# Designing a nanobody against a DUF5753 protein

The target is a DUF5753 domain-containing protein from Pseudomonadota.

Target sequence, possibly a single domain: MIGELEAGRERLLSAPASRRLLSLLRQRLQSITRNIYIVRHIPEQYEELYDILVDGTTIVYVELPRDASSTEIVFEKSSVKEYLDAHRRMTKPDRRKLELALELAQQ

Starting nanobody, numbered sequentially along the chain: QVQLVETGGGSVQAGDSLTLSCAASERISSFRTLGWYRQVPGKEREPVAALWTPWRTTNYADSVEGRFTISRDNAKNTMYLRMSSLKPEDTAVYYCAASRVIRSSGEFDYWGQGTQVTVSS

The two are predicted to dock like this:
């Protein structure tokens, strides 16, 4: 699971398929470091949904339409505390992934 | 300014169902966090239900879990609290609340004026 988080970060930061997401994050966040982890990704019929831990303190929620011409992007920030409150019924695997990402973000 | 107005309160018997409505003066789809609270006289206001619209997740007080449901209808510009299997201890003034950003319970920006629910045994 640590390897999955680190591989996902490297794909986000460097893979051509993640370029739209990375560009959105750079536009909406004033700076991006390597302290960034995708903690949840849900492919929906017309869009990709992401929960992304940024700088160990902020969860960014993104809805990114697959149609690049769409302006229906959703971008919302929360603290980790707010995220946990909103996800009280998080599955055990999802919670472990978030906990590992938080541990990695402190390094 | 955002105004929230509760309706649907009243007096009912234990075991009955009741649905509270909360109409917003702005588009309810603009809020990221929606909630219901209640207050018994002489006690502090307590959370009942919350809805986080980005993830469509909900949270309920343990005392109402399985009996109450928070929802919204963007077309009607209204949020709801559907209450079933009502008990005398559910008697309180019920408030709706909202925030334009993601919030934890108790940190809402806008509050309604309240509606009384009374449950007789």
């Amino acid at each position: 699971m640590i390897g999955e988080l680190e591989a996902g970060r490297e794909r986000l930061l460097s893979a051509p398929a993640s370029r739209r997401l990375l560009s959105l994050l750079r536009q909406r966040l004033q700076s991006i470091t390597r302290n960034i982890y995708i903690v949840r990704h849900i492919p929906e019929q017309y869009e990709e949904l992401y929960d992304i831990l940024v700088d160990g303190t902020t969860i960014v929620y993104v809805e990114l339409p697959r149609d690049a011409s769409s302006t229906e992007i959703v971008f919302e920030k929360s603290s980790v505390k707010e995220y946990l409150d909103a996800h009280r019924r998080m599955t055990k695997p999802d919670r472990r992934k978030l906990e590992l990402a938080l541990e990695l973000a402190q390094q | 300014q955002v105004q929230l107005v509760e309706t649907g309160g009243g007096s009912v018997q234990a075991g009955d169902s009741l649905t509270l409505s909360c109409a917003a003066s702005e588009r309810i789809s603009s809020f990221r966090t929606l909630g219901w609270y209640r207050q018994v006289p002489g006690k502090e206001r307590e959370p009942v239900a919350a809805l986080w619209t980005p993830w469509r997740t909900t949270n309920y007080a343990d005392s109402v879990e399985g009996r109450f449901t928070i929802s919204r209808d963007n077309a009607k510009n209204t949020m709801y609290l559907r209450m079933s299997s009502l008990k005398p201890e559910d008697t309180a003034v019920y408030y709706c609340a909202a925030s334009r950003v993601i919030r934890s319970s108790g940190e809402f920006d806008y509050w309604g004026q309240g509606t009384q629910v009374t449950v007789s045994s």

All structures and outcomes here are computed predictions, untested by experiment.

## Round 1

Problem: What does S104N do in the binder's CDR3?

Solution: The variant is far inferior to the starting design by the score. Serine hydrogen-bonds to target K81, whereas with asparagine the binder has no reliable modeled placement. Losing that bond may contribute.

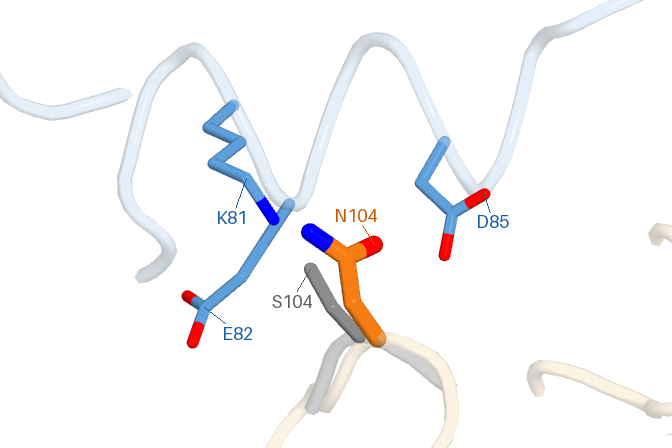
S104N is overlaid on the earlier pose near K81, E82 and D85, with the old side chain gray, the new one orange and target residues blue. Dashes in these pictures mark polar contacts in a single prediction; a bond that most other predictions lack is treated as absent in the text.

## Round 2

Problem: How does the neighboring CDR3 mutation S105A fare?

Solution: The score is essentially unchanged, so the starting design stays. Serine makes a backbone hydrogen bond with target D85, while alanine only grazes it, at no apparent cost.

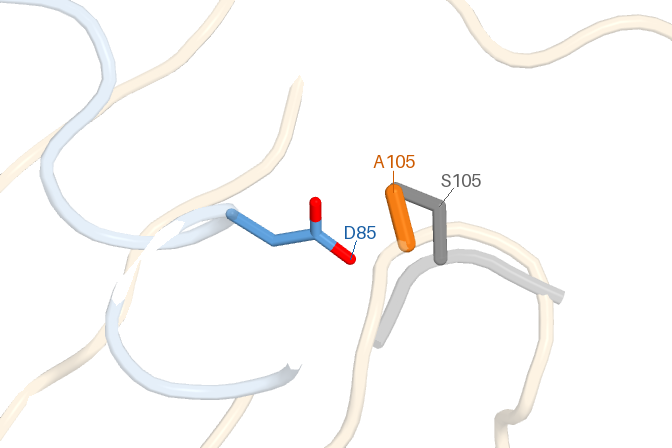
S105A is shown with target D85.

## Round 3

Problem: What follows from P54V in CDR2?

Solution: By the score it is superior, and it becomes the incumbent. Both residues rest against target Y61 and make a backbone hydrogen bond with it, so these contacts do not explain the gain. Valine may free the backbone from proline's constraint while preserving hydrophobic contact.

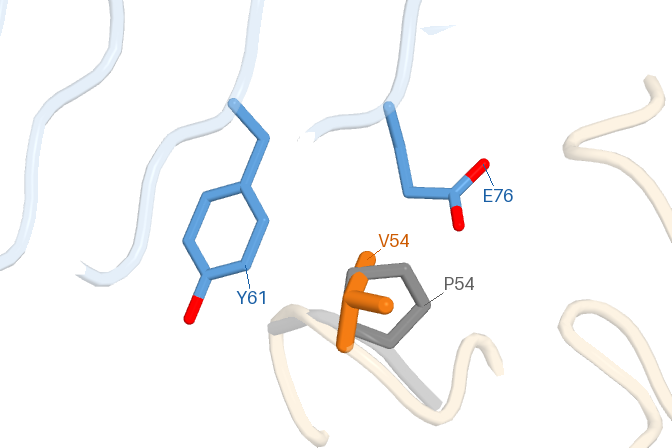
P54V is shown with target Y61 and E76.

## Round 4

Problem: What happens when W52K in CDR2 joins S104Q?

Solution: The pair is far inferior by the score, and its docking is uncertain. In the incumbent, W52 lies against target D85 and A86, while S104 now only brushes target K81, E82 and D85. Losing the broad aromatic ring could matter, but neither mutation is isolated.

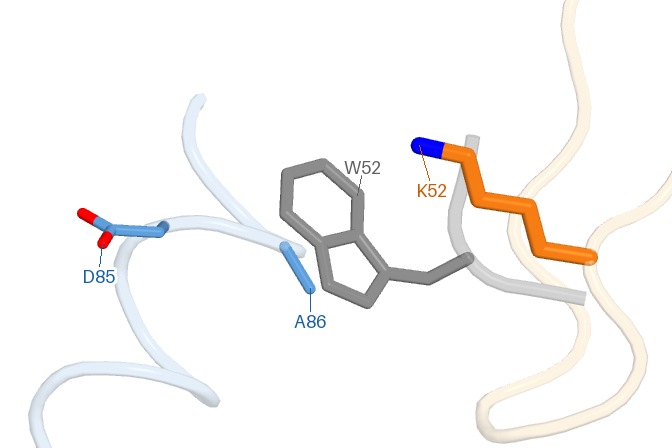
W52K is shown with target D85 and A86.

## Round 5

Problem: How does the binder respond to V54G?

Solution: The score rates it far inferior. Valine contacts target Y61 through both packing and a backbone bond, but glycine yields no dependable pose. Removing the side chain probably sacrifices packing and loosens CDR2.

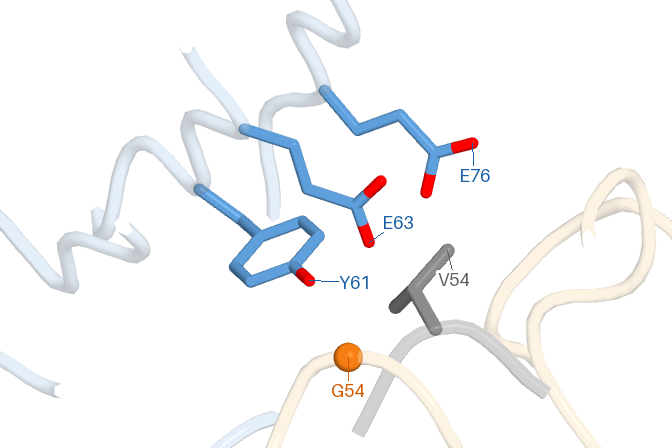
V54G is shown with target Y61, E63 and E76.

## Round 6

Problem: What is the effect of S104H?

Solution: It is inferior to the incumbent by the score. Histidine presses against target E82, which serine hardly reaches. Added contact evidently does not guarantee improvement, and the cause of the decline is unclear.

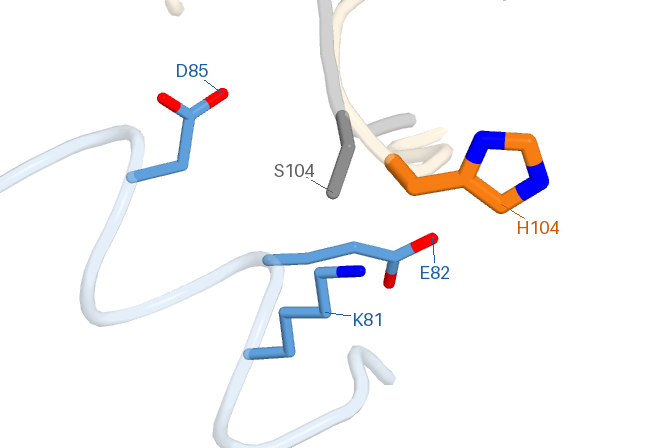
S104H is shown with target K81, E82 and D85.

## Round 7

Problem: Where does N59H in CDR2 leave the design?

Solution: It ends up far inferior by the score. Asparagine hydrogen-bonds to the backbone and side chain of target D85 and lies against target R88. Histidine keeps the R88 packing and adds a hydrogen bond there, but loses both D85 bonds. Binder W55 also loses its hydrogen bond to target D51, suggesting that the ring displaces the loop.

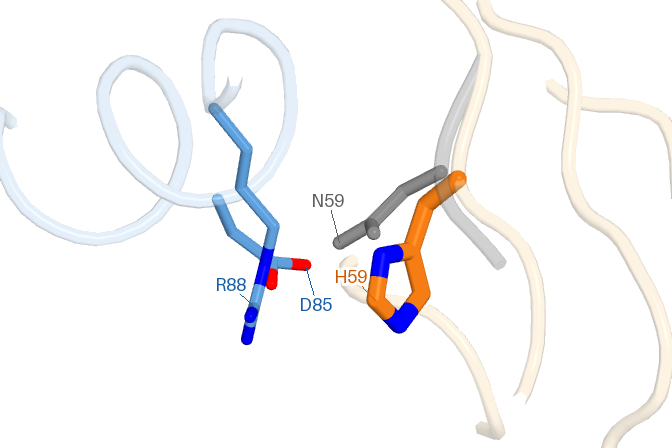
N59H is shown with target D85 and R88.

## Round 8

Problem: What comes of combining W55G in CDR2 with S104D?

Solution: This variant is far inferior by the score and has no convincing placement. Glycine removes a tryptophan that bonds to target D51 and nestles against Y61, Y83, A86 and H87. Aspartate adds negative charge where serine skims the target's acidic E82 and D85. Either could be responsible.

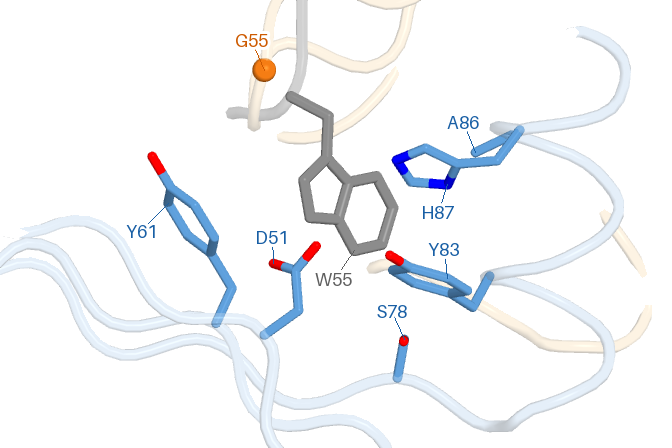
W55G is overlaid on the earlier pose near target D51, Y61, Y83, A86 and H87.

## Round 9

Problem: What does I102L do in CDR3?

Solution: The score marks it inferior. The side chain moves from target S78 to E76, and binder T57 gains contact with target H87. Meanwhile, binder R32 loses its packing against target E76, and binder W55 its bond to target D51. Isoleucine's branching may suit this spot better.

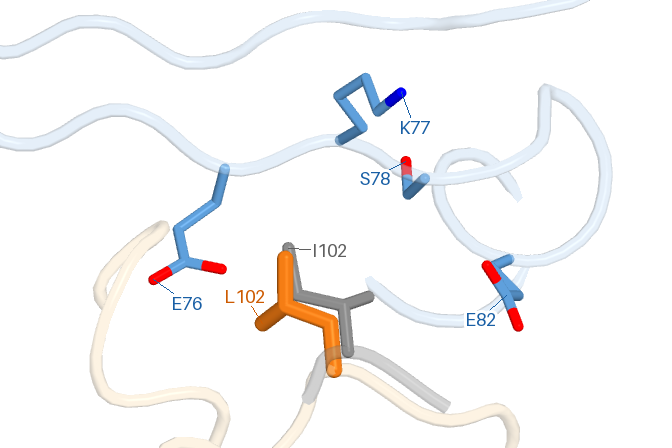
I102L is shown with target E76, K77, S78 and E82.

## Round 10

Problem: How do W52I and V54G fare together?

Solution: They are far inferior by the score, with no trustworthy pose. The pair replaces the side chains covering target D85, A86 and Y61. V54G alone already has this effect, so little can be learned about W52I.

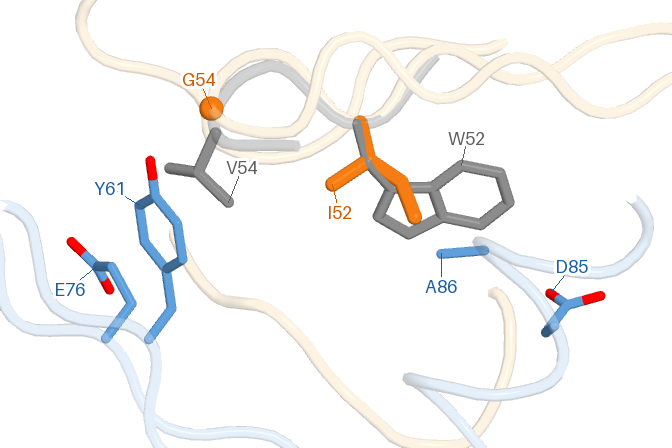
W52I and V54G are overlaid on the earlier pose near target Y61, E76, D85 and A86.

## Round 11

Problem: What results from W52Y?

Solution: Tyrosine is inferior by the score. It retains tryptophan's contact with target A86 but not D85, and binder W55 loses its bond to target D51. Binder V54 gains packing against target E76, and binder R56 forms a salt bridge with target E47. These apparently cannot compensate for the smaller ring.

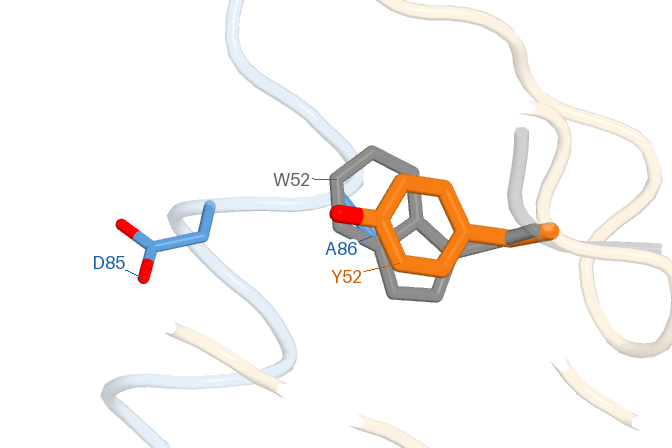
W52Y is shown with target D85 and A86.

## Round 12

Problem: What does S105A do with V54 present?

Solution: Here it is superior by the score and becomes the incumbent. Alanine keeps the backbone hydrogen bond to target D85 but gives up a second bond that serine makes to it. The gain has no evident explanation in the contacts, though the contrast with round 2 suggests that background matters.

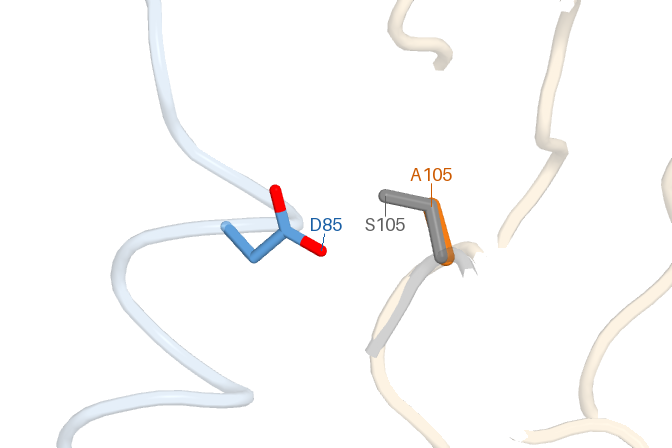
S105A is shown with target D85.

## Round 13

Problem: How does S104N fare alongside V54 and A105?

Solution: It is inferior to the incumbent by the score. Asparagine settles against target E82, where serine makes only glancing contact. As with histidine, touching E82 is not enough.

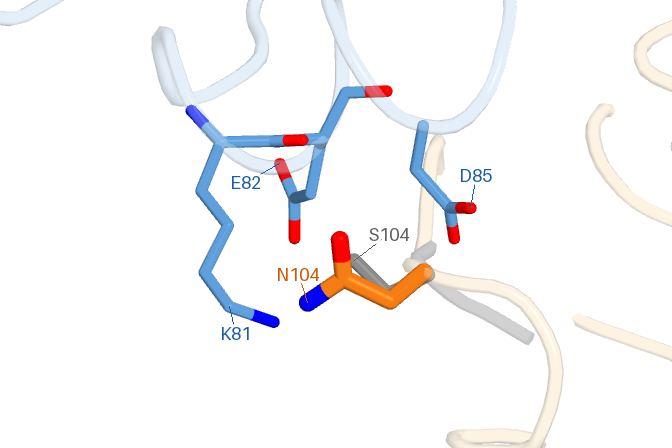
S104N is shown with target K81, E82 and D85.

## Round 14

Problem: What happens when S104N is paired with F108L in CDR3?

Solution: The pair is superior by the score, and both mutations carry forward. N104 rests against target K81 and E82, which serine only skims, and binder I102 gains contact with target E82. Neither residue at binder position 108 steadily touches the target. Since only F108L separates this variant from round 13, it may help by reshaping CDR3, although its effect without N104 is unknown.

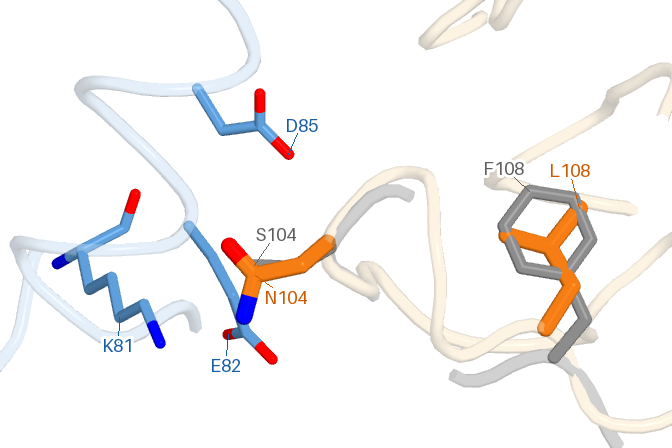
S104N and F108L are shown with target K81, E82 and D85.

## Round 15

Problem: What is the effect of R103Q in CDR3?

Solution: By the score, glutamine is far inferior. Both residues scarcely touch target E82, yet binder V54 loses its backbone bond to target Y61. Arginine may support the pose indirectly, perhaps through its charge.

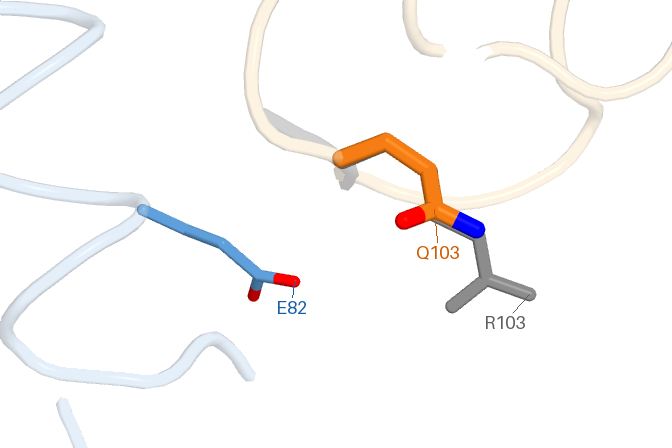
R103Q is shown with target E82.

## Round 16

Problem: How does the binder respond to W52K with N104K?

Solution: The combination is far inferior by the score and docks without certainty. Lysines replace the ring covering target D85 and A86 and the amide against target K81 and E82. Nearby acidic residues do not rescue the pair, and the individual effects remain unresolved.

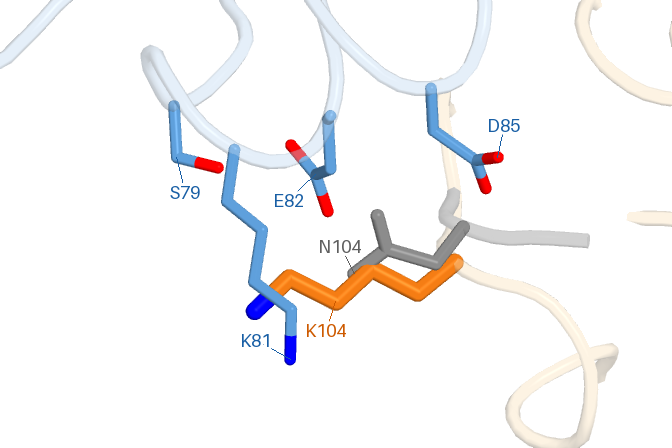
N104K is overlaid on the earlier pose near target S79, K81, E82 and D85.

## Round 17

Problem: What follows from W52E with A105L?

Solution: The score finds this pair far inferior, and no reliable pose emerges. Glutamate replaces tryptophan beside target D85, possibly causing repulsion. Leucine adds bulk where alanine makes a backbone bond with that same residue. Neither can be singled out.

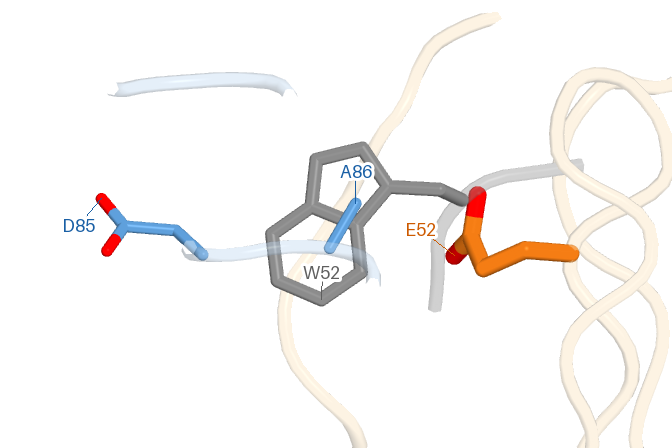
W52E is shown with target D85 and A86.

## What the target wants from a binder

The best design comes from round 14 and carries P54V, S104N, S105A and F108L. It is far superior to the start by the score, with a confidently predicted interface.

Final sequence: QVQLVETGGGSVQAGDSLTLSCAASERISSFRTLGWYRQVPGKEREPVAALWTVWRTTNYADSVEGRFTISRDNAKNTMYLRMSSLKPEDTAVYYCAASRVIRNAGELDYWGQGTQVTVSS

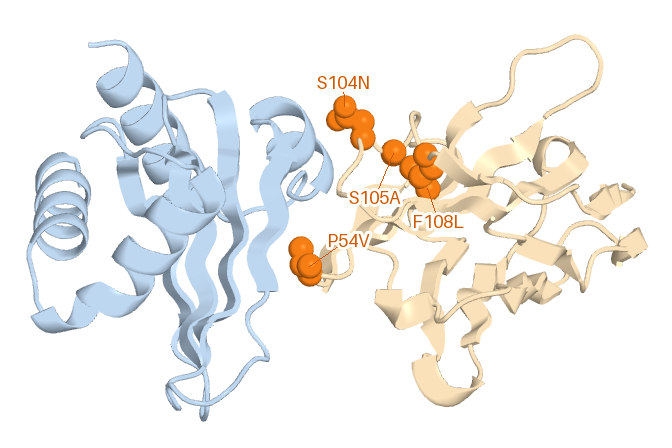
The final complex shows the target in pale blue, the binder in pale orange and the changed side chains as orange spheres.

In CDR2, the predictions favor tryptophan at 52 over target D85 and A86, valine at 54 against target Y61, and asparagine at 59 bonding to target D85 and R88. Binder W55 packs broadly and bonds to target D51, a bond lost in three inferior variants.

In CDR3, they favor I102 against target S78 and E82, arginine at 103, a small A105 beside target D85, and N104 when accompanied by L108. Binder R32, D62 and E65 form salt bridges with target E76, R88 and R89 respectively, while binder T57 and Y60 hydrogen-bond to target A86 and R88. These five positions are never varied.

The predictions argue against glycine at 54, histidine at 59 or 104, leucine at 102, glutamine at 103 and tyrosine at 52. Charged residues at 52 and glycine at 55 also look unfavorable, though they appear only in paired mutations.